# Reshaping a minibinder for an ArsR family regulator

Our target is a bacterial ArsR family transcriptional regulator.

Target sequence: MNPRREQSLDRDQQILDRLAKIEHKVDSIEQTNAFALRPEAERYFAEVKKIFGRSIRRAQVYLAADGARSVQEIAKHLGMQRQNVGPDLKHLGNEGLLELVDSRSNRDIWAKKPVDRTLRITPFLCKEFNFQKNGLRQKPGKRSSRPKKKR

Starting binder: SHKKAVKKEFKRYEKSMKRFLKALKEKGYPPETIKTIKKEHKEFLKELRKAALKQNMSMSAIRILFFAGLLLLAPRAIRLNRRERRRERRRRR

Predicted complex (target, then binder):
């Protein structure tokens, strides 16, 4: 059986809450320069690329996990098989990005961990893969470069 | 092993902290501000290491949470520096 790890979620939140009491009134560019964060940011982006790789499906599953959808509802929302969605959710949970927040009535509800807001992972994935925030593709019909052939 | 990998990762984080403190020093931050930031970084790393071992966190989870915490500490350093500079101006005549 799959017991929820409510204690690990609370600890992550406690660590971040402890730090987040600091007011954020400083330009992010100045923050980056002041602390020489670029090498750590590069390592972080490498980790995100390792987790998502070229997996358009895994990025969609992450985006669709909004704290209101079960495994089956995510699969239906994305037009995917449940058997393909469940493993991605569990993998993302193990990687510290998602959490199981409710399993009442055999509906396992998945949500993003607080690091999503801190690290702005959702906007990054939307831009990287051209998705809406709900994990659906942006409309590709607006191609900006349609070649005008003279011949 | 996991325990060995965590130990190695946190040795790297200690080096990262030294680089950050050196960068603050080079930018002219007051020594008292640097001491406070060093203390907060050490406490953050201590709590993260404890959680990493007790919860058997994956290496990816540890790395992601470390960077998230680091981003939250940056505004703290700048706020403390501005508070110290205001305090110095008020005491100077």

Every structure and binding effect here is a computed estimate that only experiments could confirm.

## The surface around the target's Phe35 and Leu37

We begin with Leu70 to Ala, in the binder's third helix, where the leucine rests against the target's Leu37 and Glu40. Predicted affinity falls sharply, and the starting design remains our incumbent, the best so far. The variant has no reliable placement on the target, probably because alanine is too short to fill the space leucine leaves.

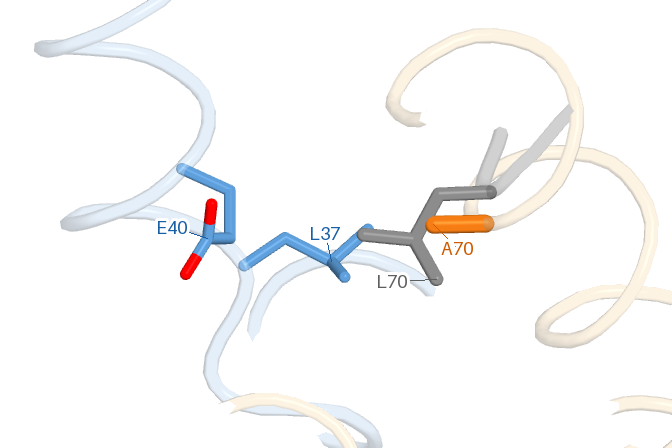
Leu70 to Ala, with the old side chain in gray, the new one in orange, and target Leu37 and Glu40 in blue. Only one of the repeated predictions is pictured each time, with dashes for its possible hydrogen bonds; only those that persist from model to model count as bonds in the text.

Next comes Tyr29 to Trp, at a binder loop position with no consistent target contact. This variant comes out behind in the prediction. Tryptophan does reach the target's Phe35, so the contacts alone don't explain the loss.

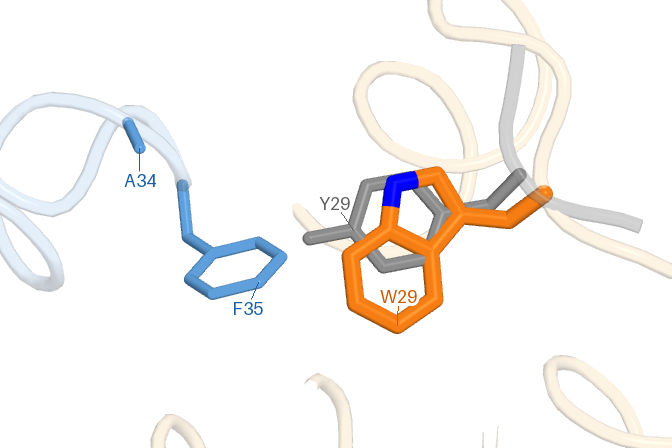
Tyr29 to Trp, with target Ala34 and Phe35.

Now take two mutations in the third helix, Phe67 to Ala and Leu70 to Val. The phenylalanine lies among the target's Glu40, Ala41, Tyr44 and Leu119, and the leucine meets its Leu37 and Glu40. The calculation strongly disfavors the pair. No convincing complex emerges, plausibly because both mutations remove nonpolar bulk, though we can't apportion the loss.

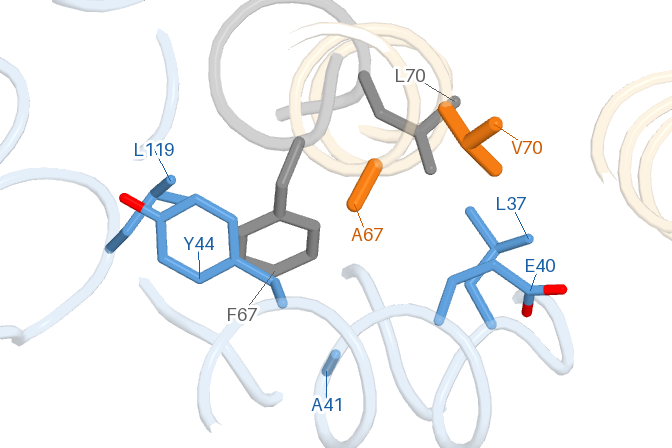
Phe67 to Ala and Leu70 to Val, with target Leu37, Glu40, Tyr44 and Leu119.

Glu9 to Leu, in the first helix, comes with Arg79 to Tyr, in the third. The glutamate forms a salt bridge with target Arg43, while the arginine touches target Glu23. Computed binding goes down steeply, and the binder's position becomes uncertain. Losing the charge pair may matter, but so may the new ring.

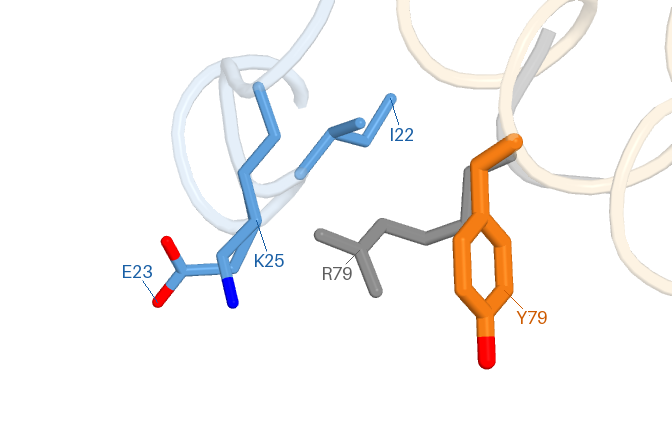
Arg79 to Tyr, with target Ile22, Glu23 and Lys25.

Consider Leu24 to Met, where the binder's first helix leans on target Phe35. Predicted affinity rises, and this variant becomes the incumbent. Methionine keeps the same partner, and its flexible chain perhaps fits the ring more comfortably. Elsewhere, binder Ile64 gains contact with target Tyr44, while binder Ser16 loses its hydrogen bond to target Glu40 and binder Leu65 leaves target Asp12.

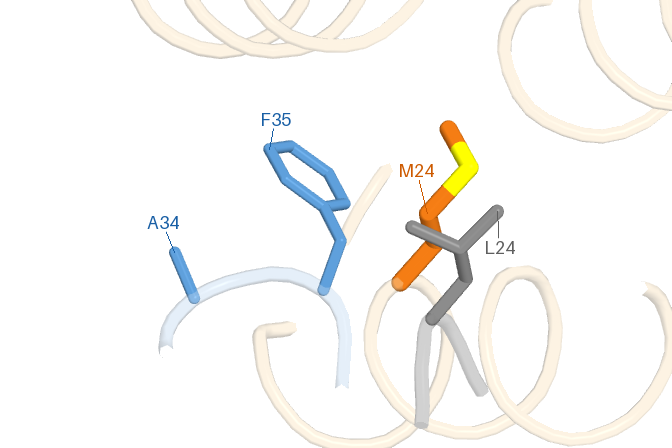
Leu24 to Met, with target Ala34 and Phe35.

Carrying Met24 forward, we try Tyr29 to His in the loop and Ile78 to Ser in the third helix. In this incumbent, both original residues touch target Phe35. Predicted affinity decreases. The binder shifts, with both new side chains grazing target Ile29 and the serine also brushing target Glu30. Despite new contacts nearby, binder Phe20, Ala23 and Met24 all lose Phe35, suggesting that the more polar pair unsettles a hydrophobic cluster.

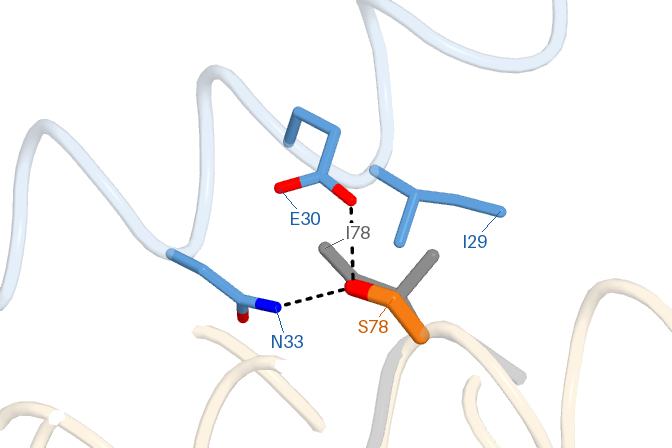
Ile78 to Ser, with target Ile29, Glu30 and Asn33.

## The target's Thr118 patch and the surfaces flanking it

Our next variant combines Lys54 to Asn with Ala68 to Lys. Lys54, in the binder's second helix, sits near the similarly charged target Arg11, and Ala68, in the third, nestles against target Thr118 and Leu119. The pair comes out far behind in the prediction, without a dependable bound arrangement. Any relief from repulsion is probably outweighed by forcing a long, charged chain into a snug site, although the mutations aren't tested separately.

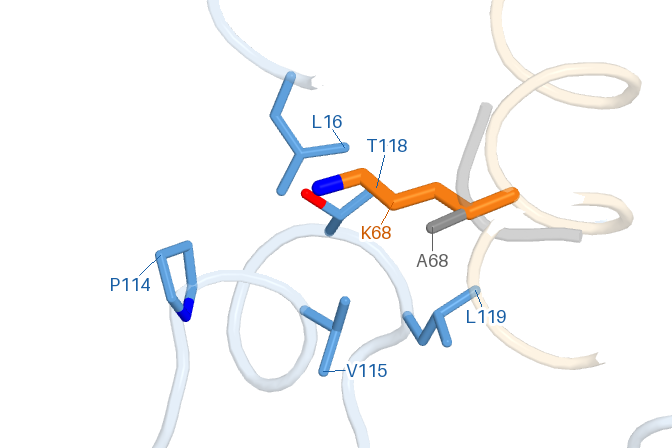
Ala68 to Lys, with target Leu16, Val115, Thr118 and Leu119.

Now we pair Lys27 to Gln, in the first helix, with Pro75 to Arg, in the third. The lysine touches target Ala34, and the proline target His24. Computed binding goes up, and both mutations join Met24 in the incumbent. Each keeps its partner and adds a hydrogen bond to the target's backbone, the glutamine at Ala34 and the arginine at Thr118. Either bond could help, as could removing a proline from a helix, so neither mutation gets sole credit.

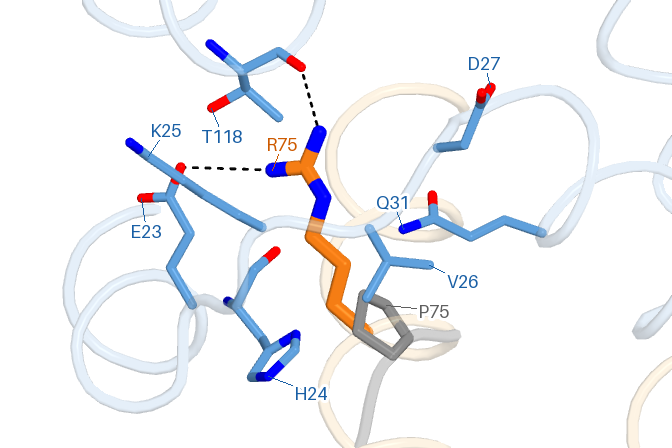
Pro75 to Arg, with target His24, Val26, Gln31 and Thr118.

Within the third helix, we make Ser60 to Gln and Ala74 to Leu. The serine hydrogen-bonds to target Glu47 and Glu95, and the alanine lies against target Phe35. Predicted affinity falls a long way. There is no trustworthy complex to inspect, but both side chains grow, so crowding at either site is plausible.

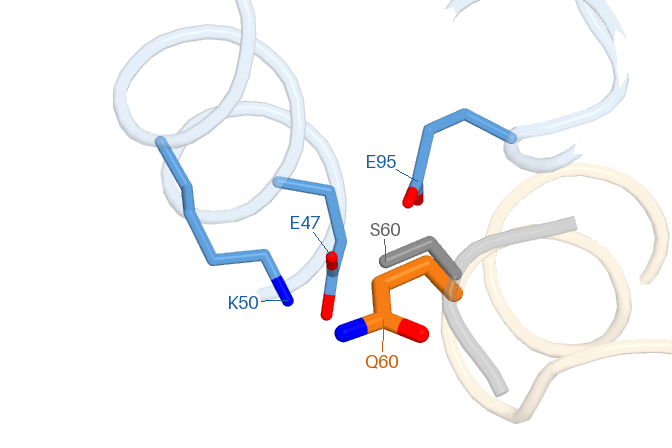
Ser60 to Gln, with target Glu47, Lys50 and Glu95.

On the same helix, Arg63 to Lys accompanies Ala68 to Gly. The arginine lies along target Arg43 and forms a salt bridge with target Glu47, while the alanine now meets target Val115, Thr118 and Leu119. This variant is heavily disfavored by the calculation. Lysine preserves the salt bridge, but glycine only skims the patch, and binder Arg75 loses target His24. The missing methyl group and glycine's tendency to loosen helices are likely causes, though lysine may contribute.

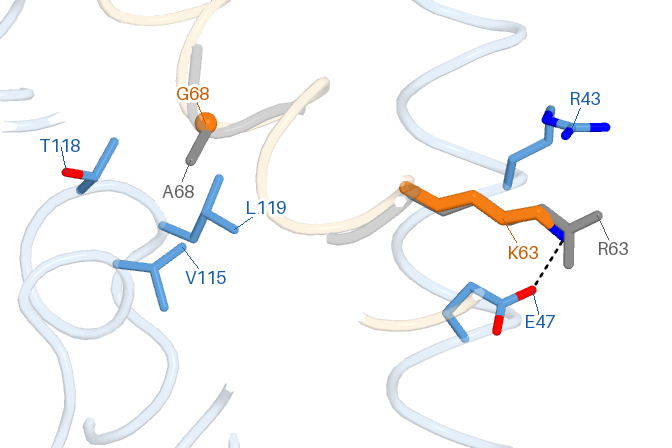
Arg63 to Lys and Ala68 to Gly, with target Arg43, Glu47, Val115, Thr118 and Leu119.

Back on the first helix, Phe20 to Leu replaces a ring that contacts target Phe35 and Leu37. Computed binding goes down. Leucine makes only glancing contact with target Asn33 and Ala36, and binder Gln27 loses its hold on target Ala34. This position seems to need the ring's reach and shape as well as its hydrophobicity.

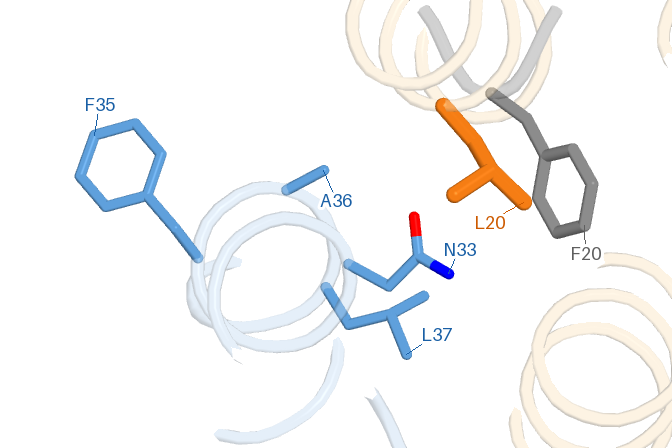
Phe20 to Leu, with target Asn33, Phe35, Ala36 and Leu37.

What about Ala68 to Met on its own, at the binder position facing target Val115, Thr118 and Leu119? Predicted affinity decreases greatly, and the binder finds no well-defined seat. Even a nonpolar chain appears too large here. Together with the lysine and glycine variants, this suggests a space about the size of a methyl group.

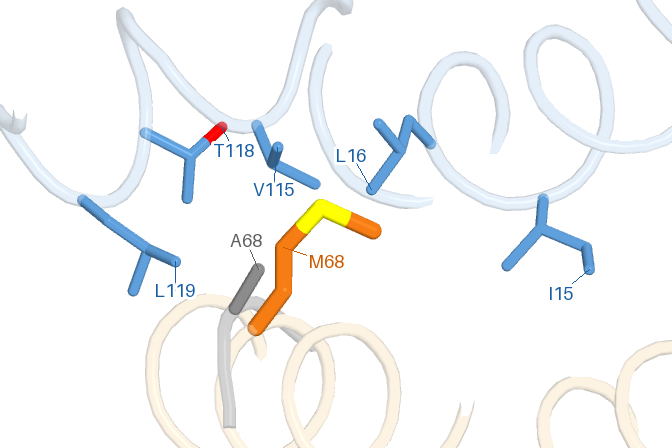
Ala68 to Met, with target Leu16, Val115, Thr118 and Leu119.

## The binder's second helix

Glu43 to Tyr replaces a binder residue that forms a salt bridge with target Arg18. Predicted affinity is about the same, and the incumbent stays. Tyrosine lies against that same arginine, so ring contact may make up for the lost charge pair.

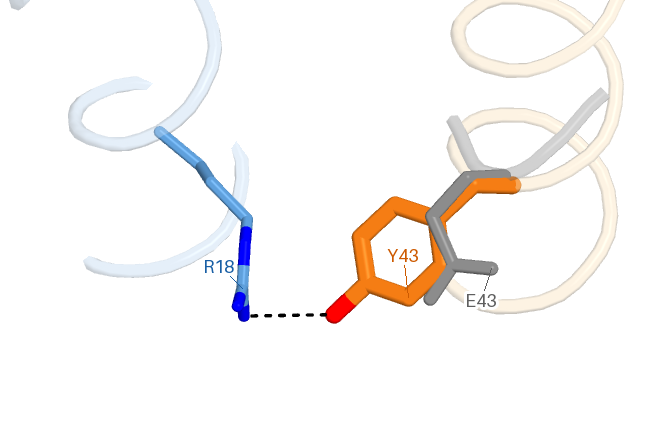
Glu43 to Tyr, with target Arg18.

Further along, Gln55 to Ala shortens a side chain that just brushes target Arg11 and Asp12. Computed binding holds roughly level, and the mutation isn't kept. Alanine has no lasting partner, and binder Leu73 loses target Leu19, but the glutamine apparently contributes little.

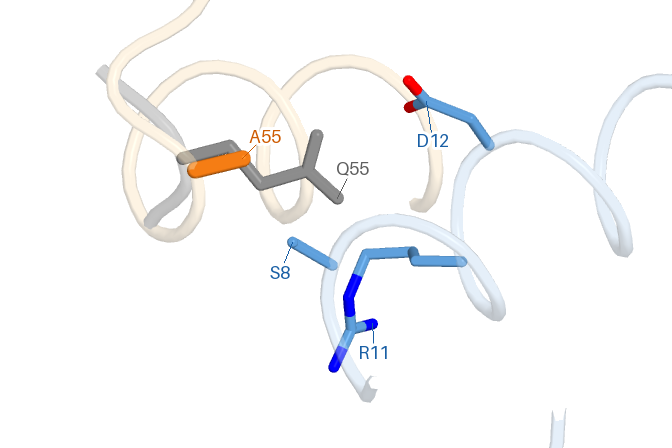
Gln55 to Ala, with target Ser8, Arg11 and Asp12.

## Along the binder's third helix

Ser60 to Ala removes the hydroxyl that hydrogen-bonds to target Glu47 and Glu95. The prediction is essentially a tie, so we keep serine. Alanine still touches the target's Glu47. Those hydrogen bonds may bring little net benefit, since polar groups must give up water to form them.

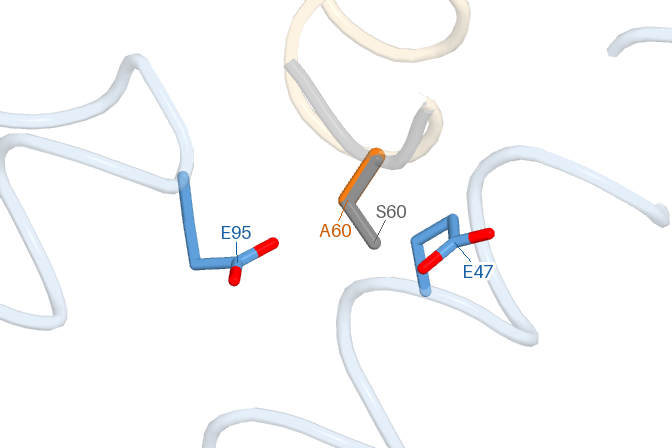
Ser60 to Ala, with target Glu47 and Glu95.

Then we have Ile64 to Leu with Leu73 to Gln. The isoleucine contacts target Tyr44, Leu97 and Val115, while binder Leu73 meets target Leu19. The calculation disfavors this variant. The new leucine trades target Val115 for Leu119, and the glutamine has no stable contact. Either the altered branching or the lost hydrophobic contact could be responsible.

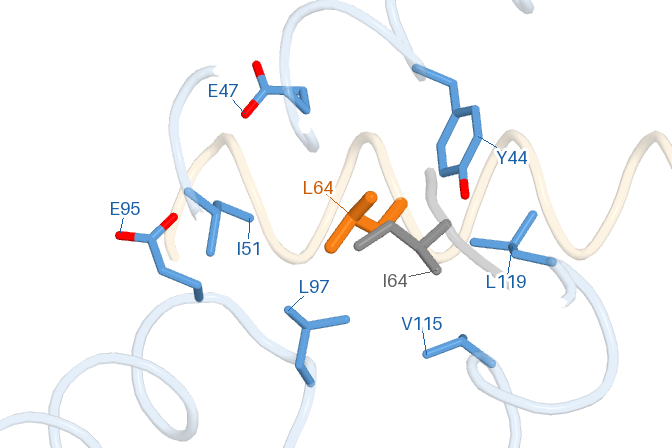
Ile64 to Leu, with target Tyr44, Leu97, Val115 and Leu119.

Leu70 to Asn puts a polar group of similar shape where leucine meets target Leu37 and Glu40. It comes out far behind in the prediction. Asparagine retains only Leu37, and binder Arg12 loses its salt bridge to target Glu40. As with alanine, and perhaps valine, the site appears to miss a full-sized hydrophobic side chain.

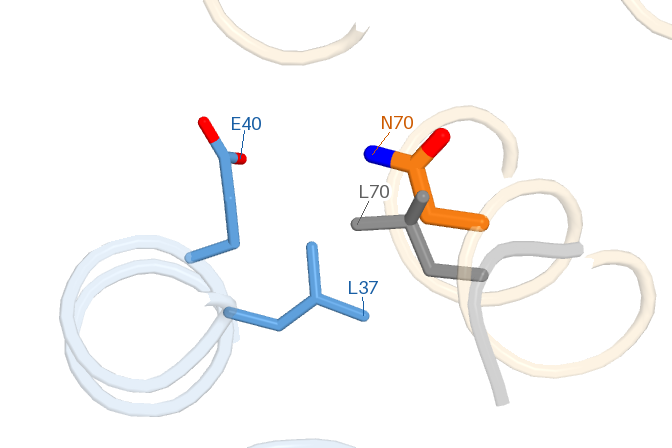
Leu70 to Asn, with target Leu37 and Glu40.

## The whole interface

The best design carries Leu24 to Met, Lys27 to Gln and Pro75 to Arg. Its predicted affinity is far above that of the starting binder, and its interface is modelled with confidence.

Final binder: SHKKAVKKEFKRYEKSMKRFLKAMKEQGYPPETIKTIKKEHKEFLKELRKAALKQNMSMSAIRILFFAGLLLLARRAIRLNRRERRRERRRRR

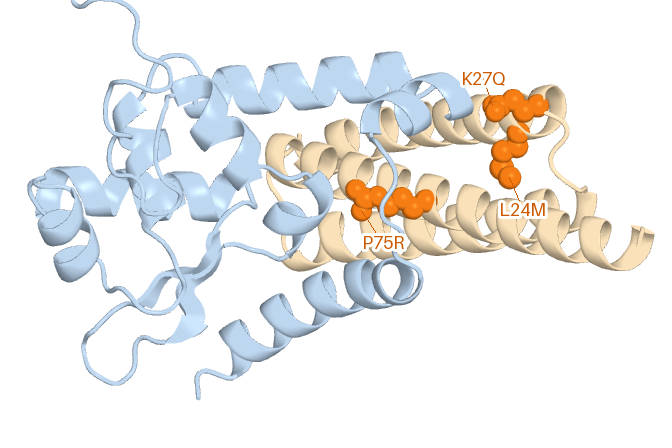
The final complex, with the target in pale blue, the binder in pale orange and the mutated side chains as orange spheres.

So what does this target want? The predictions favor a hydrophobic face on the binder's third helix. The clearest cases are leucine at position 70, against target Leu37 and Glu40, and a small alanine at 68, against target Val115, Thr118 and Leu119. Paired mutations suggest, less firmly, keeping binder Ile64, Phe67, Leu73 and Ala74.

Around the target's Phe35, the calculation favors an aromatic ring at binder position 20 and methionine at 24, with Tyr29 and Ile78 completing the cluster. It also favors binder Gln27 and Arg75 together, both reaching the target's backbone. Binder positions 43, 55 and 60 each tolerate a less polar replacement.

The predictions argue against shrinking the central hydrophobic side chains, making them polar, or adding bulk at binder position 68. Nor does a new contact guarantee a computed gain, as tryptophan at binder position 29 shows.